Interviewer: The target is an ATP/GTP-binding protein from Thermomonosporaceae, possibly a single domain of it.
Target sequence: MLIRRFSAIAILIAGATVTFGMTPTPAGASTCGDLCVHVGKTKHYSGQPARRGGGNGGGGGGKAAPLPCPGAVNCNALGAGNAPAAVQRVPTIDVAYDARARLFLPAPHVHTSPAGKTYVQLRTGLWVDPDDFAHEEASATLFGTTVKAVADPEDITWNMGESSTTCMTAGSRTGTACGYTYQRSSAGQPNGKYAISVTVTWKIYWTCEGDCDAERGYFPDRTTSMRTDDTLAVGEVQTESRPG
Starting binder, 71 residues: MTMVQEFIAAFEKLKSSLNKEDFPSPEDYRAHLISILLTFLGENAAKMSAEEAAEHMEYVNRLREEFEAEQ

Backbone model:
Amino acid sequence: MLIRRFSAIAILIAGATVTFGMTPTPAGASTCGDLCVHVGKTKHYSGQPARRGGGNGGGGGGKAAPLPCPGAVNCNALGAGNAPAAVQRVPTIDVAYDARARLFLPAPHVHTSPAGKTYVQLRTGLWVDPDDFAHEEASATLFGTTVKAVADPEDITWNMGESSTTCMTAGSRTGTACGYTYQRSSAGQPNGKYAISVTVTWKIYWTCEGDCDAERGYFPDRTTSMRTDDTLAVGEVQTESRPG
Amino acid sequence: MTMVQEFIAAFEKLKSSLNKEDFPSPEDYRAHLISILLTFLGENAAKMSAEEAAEHMEYVNRLREEFEAEQ
């Protein structure tokens, strides 16, 4: 699993990994019928990329379908017949929040053409790694409710220091899909370079299977992933002509 | 204090230490907090009494209601 894509939940440095009094990956937690959690090698629940608490995307490997719940100690104590209503099932939206928290939305890997230095009036190609602007998924299961959270990139905004431009794709090396043309050199900027920041905006929705309050829904607030530590030098085309 | 009460007290300390502005959106902040609560429930349900599990879920519902009131 490419877990390093702790998504825009970058905030989640410490917080995302905080598990109060719990550190183990519980091999037996999936043994109760209504209280099943997907436990991958990467600390995600149900079918997912193991980010929250780490995890693999669908391509990494080895993340299988959610394991069935093997017999658990005290499953009868949590059995639907005698449990309070709050224990018998969890609202689908809460499982959807759990699935959302497991998404990894990568900070984009920024590239320009030309790399490292460009020139005024030269169209500079802008792009990120294709995997930084691609469909992402994570899922969670609890009490017979399985939610898959899906994040699709909507756009990417490049703050080039002088101004910003927004593209609807990852861009390309040729600059035909996404580009920016500087009007002023970076000579007046700190260290002679413009600061570059790049923001991917994501739309997140979810689908539900099993004991669901609804089959799908969305999270109305967009979220972002960002890279803010890049720079680009911008020179002028020099005419080394006669003095004067 | 019960296992759940101790966890909720620790969770409240964690929540008070978080800065909402460090999250990419309000929904990411909410998702982070709800995920911690459901993870604890899923990992510890076999050790909870029915009353403890109900108390835990009641807390989750109150937290979600607080989120909705802040919108």
The structures, and every effect on binding we discuss, are computed from models of the interface rather than measured. Trial 1 is F23Y + N44Y. What do those two binder residues do beforehand?

Designer: Phe23 sits in a loop and Asn44 on helix 2, and neither has a steady contact with the target. Predicted binding is much weaker with the pair, so the starting design stays the best design so far. The model can't settle on a reliable placement for this variant, so there are no new contacts to read, and the old ones don't explain the drop.

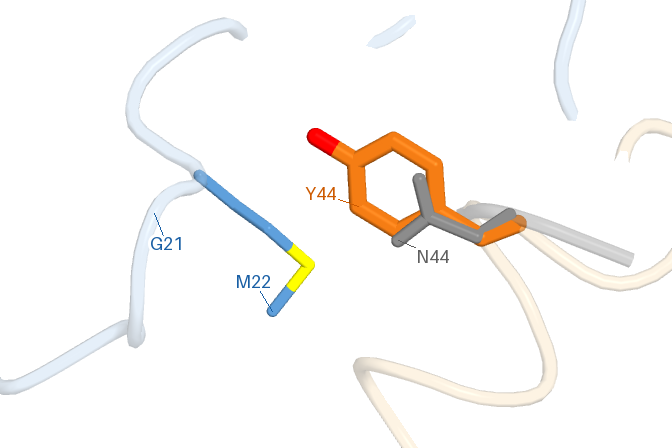
Close-up of N44Y laid onto the earlier design's pose, near target residues Gly21 and Met22, with the old side chain gray, the new one orange and the target blue. These views use one predicted model apiece and draw its polar contacts as dashes; the text follows the consensus of the predictions, so the two can differ.

Interviewer: Trial 2 is A31I + L38Y, both on helix 2. What is there to lose?

Designer: Quite a lot. The binder's Ala31 packs against target Tyr97, Arg100 and Ala101, while its Leu38 lies against target Val90, Asp94 and Leu142. Together the edits are computed to be strongly unfavorable, and they are dropped. Again the predicted placement is too uncertain to give new contacts. Both side chains are bigger than the ones they replace, so crowding is a plausible cause, but the trial can't say which edit matters more.

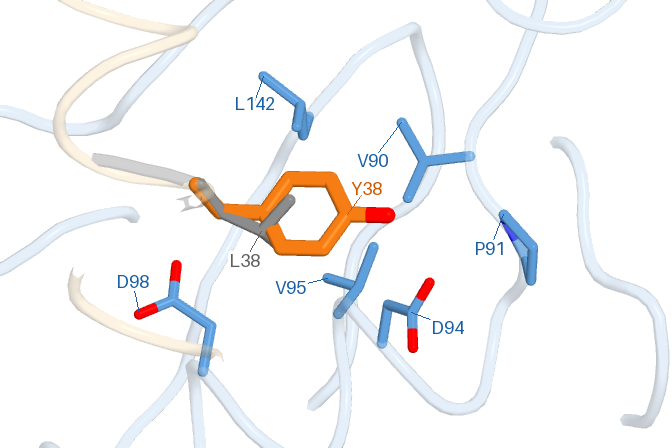
Close-up of L38Y laid onto the earlier design's pose, with target residues Val90, Pro91, Asp94, Val95, Asp98 and Leu142.

Interviewer: Trial 3 is a single edit, M57N, on helix 3. What does the methionine touch?

Designer: Binder Met57 packs on target Val90. With asparagine there, predicted binding is weaker, and the edit isn't kept. The binder settles in a different pose, where the Asn57 side chain hydrogen-bonds to the backbone of target Val120 and rests on target Leu122. Those contacts don't seem to make up for the change, perhaps because a polar side chain is a poor substitute for a greasy one beside a valine.

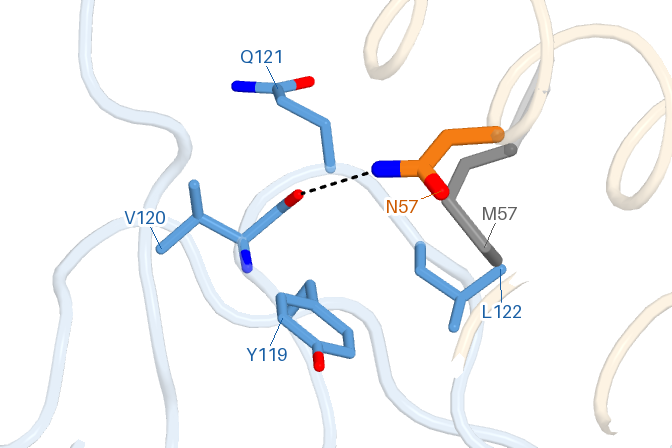
Close-up of M57N in its new pose with the old binder laid on, showing target residues Tyr119, Val120, Gln121 and Leu122.

Interviewer: Trial 4 is S25Y, in the loop before helix 2.

Designer: The binder's Ser25 hydrogen-bonds to target Arg100 and packs on target Thr223. Replacing it with tyrosine costs a great deal of predicted affinity, so the best design so far is unchanged. No dependable pose comes out, and so no new contacts. Tyrosine is far larger than serine, and a likely reading is that this spot lacks room for it.

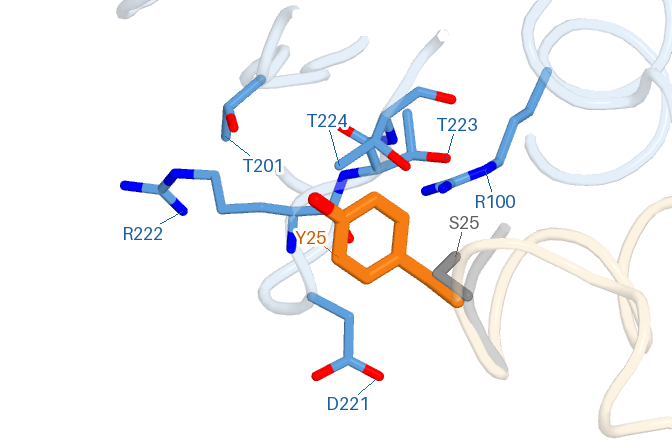
Close-up of S25Y laid onto the earlier design's pose, with target residues Arg100, Thr201, Asp221, Arg222, Thr223 and Thr224.

Interviewer: In trial 5, I34M swaps one greasy residue for another on helix 2. Does that matter?

Designer: Binder Ile34 packs on target Asp94 and Tyr97. The edit is computed to be favorable, and I34M is carried forward. Met34 touches the same two target residues, but the pose shifts, and other binder residues gain contacts: Leu38 with target Val95, Arg64 with target Pro91 and Phe67 with target Tyr97. The gain may come from methionine's longer, more flexible chain letting the helix settle slightly differently.

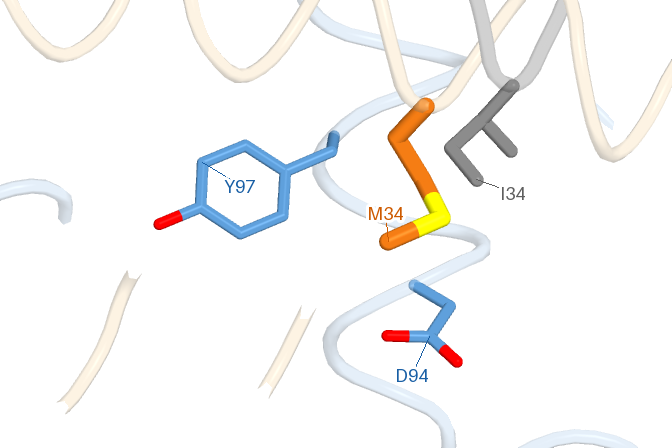
Close-up of I34M, with target residues Asp94 and Tyr97.

Interviewer: Trial 6 is S35W, from a small polar residue to a very large aromatic one.

Designer: Binder Ser35 hydrogen-bonds to target Asp98 and packs on it. Predicted binding is weaker with tryptophan, and the edit is left out. Contacts are not scarce: Trp35 packs on target Val37, Asp98 and Ala101, and in the shifted pose binder Glu27 gains a salt bridge with target Arg100. What disappears is the hydrogen bond to Asp98, and that loss, with the added bulk, may outweigh the extra surface.

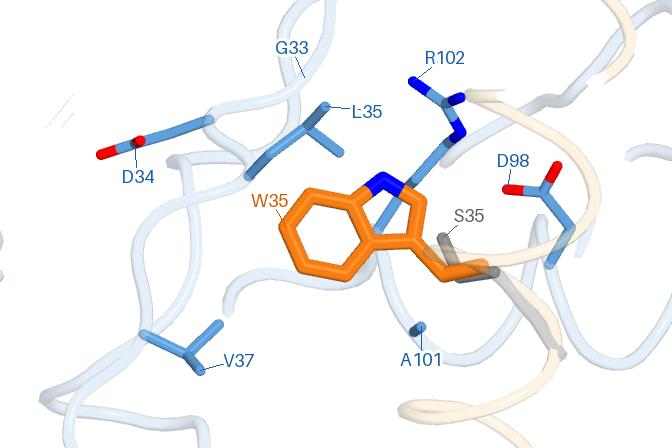
Close-up of S35W in its new pose with the old binder laid on, showing target residues Gly33, Asp34, Leu35, Val37, Asp98, Ala101 and Arg102.

Interviewer: Trial 7, D28E + G42S, looks mild. The charge at 28 is even preserved.

Designer: Binder Asp28 forms a salt bridge with target Arg100 and a hydrogen bond to target Thr223. Gly42 only grazes target Leu35, Val37 and Leu142. Mild or not, the pair is computed to be strongly unfavorable, and neither edit is kept. Glu28 still makes the salt bridge and the hydrogen bond, and also packs on Thr223, while Ser42 now just brushes Leu142. The contacts don't account for so large a loss, and the trial can't assign it to either edit.

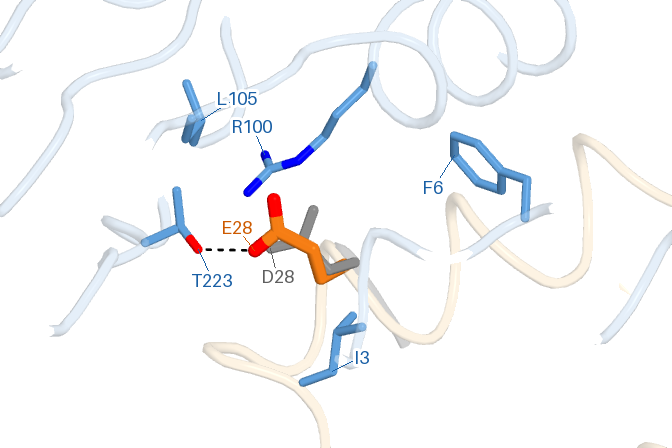
Close-up of D28E, with target residues Ile3, Phe6, Arg100, Leu105 and Thr223.

Interviewer: Trial 8 is H32V + N61D. Are these residues at the interface at all?

Designer: Only marginally. Binder His32, on helix 2, makes slight contact with target Ala101, and Asn61, on helix 3, has no steady partner. Even so, predicted binding is stronger, and both edits join the best design so far. Val32 touches Ala101 as lightly as before, Asp61 still has no steady contact, and the pose shifts. Nothing in these contacts explains the improvement, and the edits can't be credited separately.

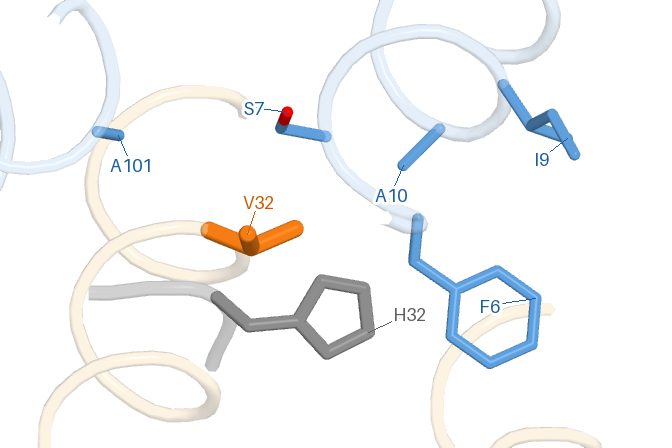
Close-up of H32V, with target residues Phe6, Ser7, Ile9, Ala10 and Ala101.

Interviewer: Trial 9 is E27K + S49M, which reverses a charge on helix 2.

Designer: Binder Glu27 packs on target Arg100, Phe219, Pro220 and Asp221, and its negative charge lies uncomfortably near that of Asp221. Ser49, in a loop, just grazes target Pro84. One might hope lysine would ease the clash, yet the pair sharply weakens predicted binding and is dropped. The model offers no trustworthy pose. One possible reason is that lysine brings a positive charge close to target Arg100, though S49M could share the blame.

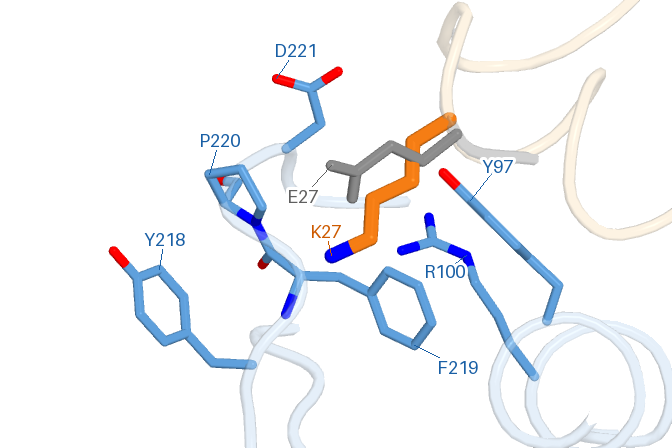
Close-up of E27K laid onto the earlier design's pose, with target residues Tyr97, Arg100, Tyr218, Phe219, Pro220 and Asp221.

Interviewer: Trial 10 returns to position 31 with A31F + K47M.

Designer: Binder Ala31 still packs on target Tyr97, Arg100 and Ala101, and Lys47, also on helix 2, has no steady contact. The outcome is a large predicted loss, and the best design so far stands. The variant has no well-defined placement. Phenylalanine's bulk at 31 is a reasonable suspect, but the two edits come together, so that remains unproven here.

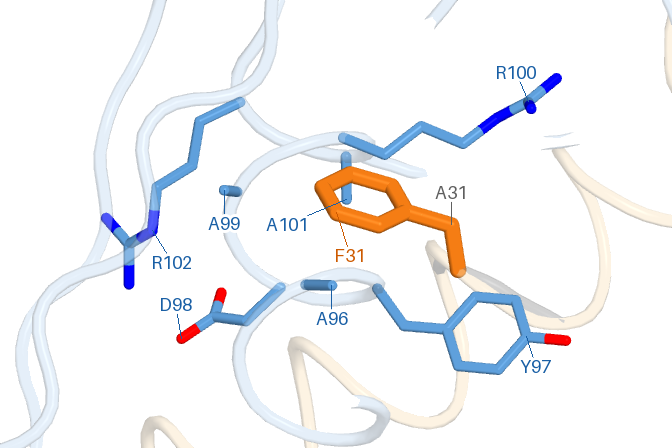
Close-up of A31F laid onto the earlier design's pose, with target residues Ala96, Tyr97, Asp98, Ala99, Arg100, Ala101 and Arg102.

Interviewer: Trial 11 repeats M57N, now on the improved background. Does the new context change the answer?

Designer: Met57 now packs on target Val87 as well as Val90. The answer is the same: predicted binding is weaker, and methionine stays. This time Asn57 finds no steady target contact, and binder Arg64 stops packing on target Asp94 as the pose shifts. Losing a nonpolar side chain next to two valines is the simplest explanation.

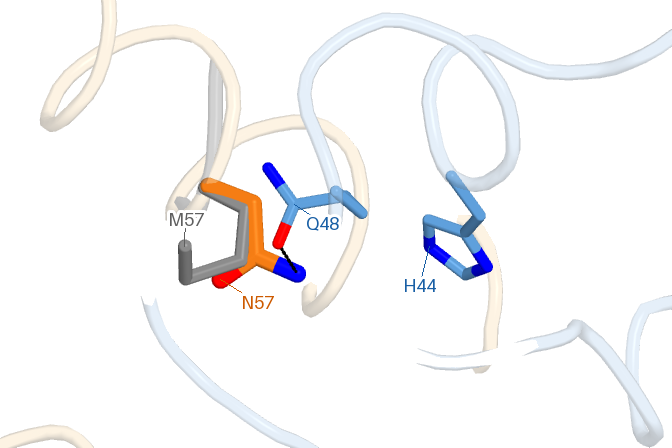
Close-up of M57N in its new pose with the old binder laid on, showing target residues His44 and Gln48.

Interviewer: Trial 12 is D22Y + F40L, one edit in a loop and one on helix 2.

Designer: Neither binder residue, Asp22 or Phe40, has a steady contact with the target. The combination is nonetheless computed to be very unfavorable, and it goes no further. No pose is reliable enough to interpret, and the contacts give no reason for the fall.

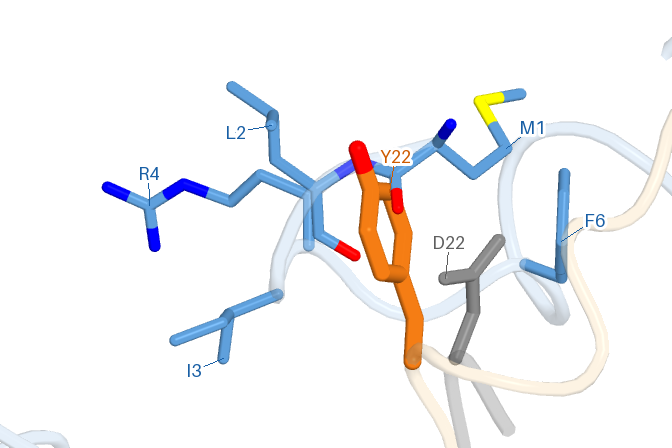
Close-up of D22Y laid onto the earlier design's pose, with target residues Met1, Leu2, Ile3, Arg4 and Phe6.

Interviewer: Trial 13 is F7K, on helix 1.

Designer: Binder Phe7 also lacks a steady target contact. Lysine there makes predicted binding much weaker, so phenylalanine remains. The variant's placement is unresolved. Direct contacts can't explain this; swapping a greasy aromatic for a charged chain might disturb the binder itself, but that is only a guess.

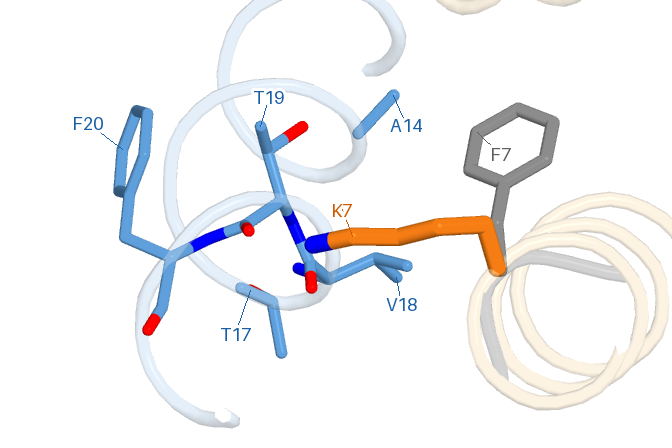
Close-up of F7K laid onto the earlier design's pose, with target residues Ala14, Thr17, Val18, Thr19 and Phe20.

Interviewer: Trial 14 is A31L, with no second edit to confuse matters.

Designer: That makes it a clean test of binder Ala31, which still packs on target Tyr97, Arg100 and Ala101. Predicted binding drops steeply, and alanine is kept. As with the other edits at 31, no firm pose emerges. Here the loss belongs to this position alone, and it fits the idea that the helix sits too close to the target for a larger side chain.

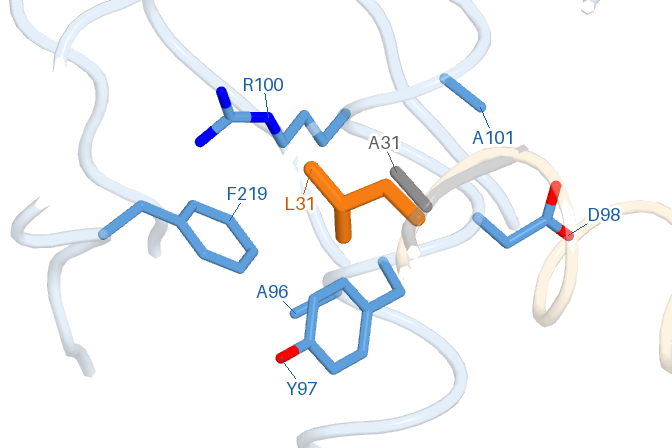
Close-up of A31L laid onto the earlier design's pose, with target residues Ala96, Tyr97, Asp98, Arg100, Ala101 and Phe219.

Interviewer: Trial 15 is R64M, on helix 3. What does the arginine contribute?

Designer: Binder Arg64 forms a salt bridge with target Asp94 and packs on Asp94 and Pro91. Methionine in its place is computed to be highly unfavorable, and the edit is rejected. The model can't place this variant with confidence. Methionine has length but no charge, so it cannot pair with the aspartate, which probably explains much of the loss.

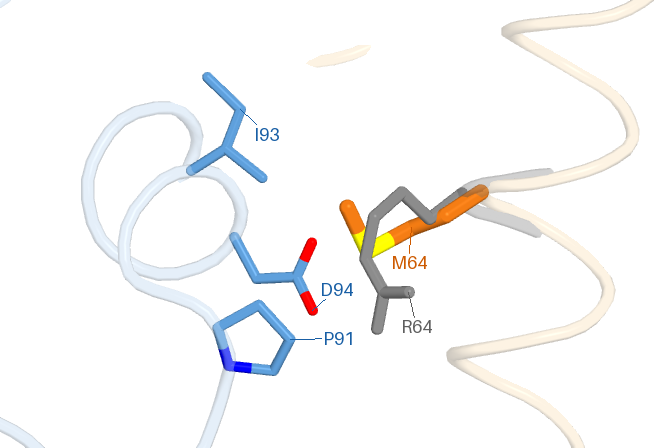
Close-up of R64M laid onto the earlier design's pose, with target residues Pro91, Ile93 and Asp94.

Interviewer: Trial 16 is S25G + A53R. One edit trims a side chain and the other extends one.

Designer: Binder Ser25 hydrogen-bonds to target Arg100, and Ala53, on helix 3, just brushes target Ala86 and Val87. Predicted binding is stronger with the pair, and both edits are carried forward. Gly25 has no steady contact, while Arg53 packs on target Gln88. The pose shifts, so binder Glu27 packs on target Tyr97 and binder Arg30 hydrogen-bonds to it, though a few contacts elsewhere are lost. Arginine's longer reach may help, but the edits aren't separated.

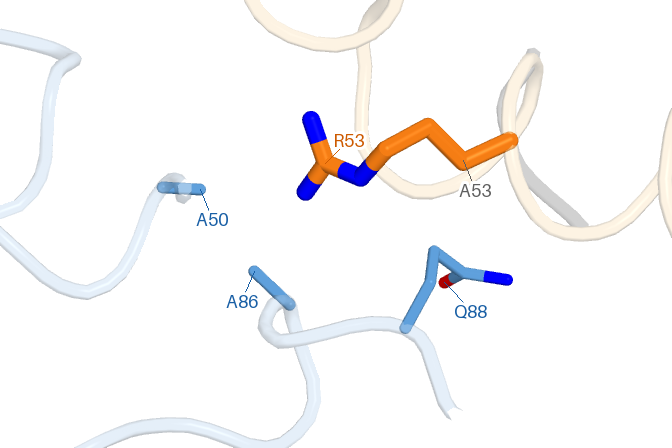
Close-up of A53R in its new pose with the old binder laid on, showing target residues Ala50, Ala86 and Gln88.

Interviewer: Trial 17 is L18F + L41D.

Designer: Binder Leu18, in a loop, has no steady contact, and Leu41, on helix 2, packs on target Phe143. The pair brings a large predicted loss and is not adopted. No clear pose results. A charged aspartate is a poor match for the aromatic ring of Phe143, which may be the main problem, although L18F can't be ruled out.

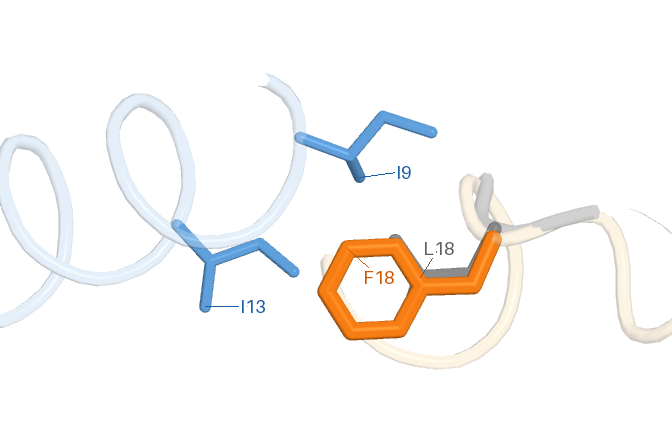
Close-up of L18F laid onto the earlier design's pose, with target residues Ile9 and Ile13.

Interviewer: So which design finishes as the best?

Designer: The one from trial 16, carrying I34M, H32V, N61D, S25G and A53R. Its predicted binding is far stronger than the starting design's.
Final design: MTMVQEFIAAFEKLKSSLNKEDFPGPEDYRAVLMSILLTFLGENAAKMSAEERAEHMEYVDRLREEFEAEQ

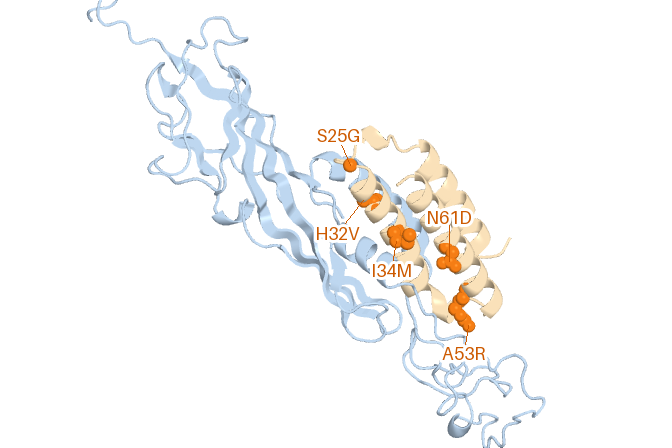
The whole final complex, with the target pale blue, the binder pale orange and the side chains that differ from the start shown as orange spheres.

Interviewer: What does this target want from a binder?

Designer: The predictions favor a helix 2 that lies close against target Tyr97, Asp98 and Arg100. Position 31 should stay small: leucine alone is very unfavorable there, and isoleucine and phenylalanine fail in pairs. Position 35 favors a small polar residue that can hydrogen-bond to target Asp98, and position 34 a flexible nonpolar one, with methionine ahead of isoleucine. Aspartate at 28 pairs with target Arg100; glutamate fared badly, but only alongside G42S.

Farther along the helix, leucines at 38 and 41 give greasy contact with target Val90, Val95, Leu142 and Phe143. Their replacements were tried only in pairs, so the case for them is suggestive.

On helix 3, the predictions favor a positive charge at 64 to meet target Asp94, and a nonpolar side chain at 57 against target Val90, where asparagine loses twice. Arginine at 53 looks useful beside target Gln88, though it arrived together with S25G.

As for what to avoid, the clearest warnings are bulk at 25, 31 and 35, and loss of charge at 64. Lysine at 27 is also suspect, though untested alone. Finally, residues without target contacts are not free to change: F7K alone is predicted to be very costly, for reasons the interface doesn't show.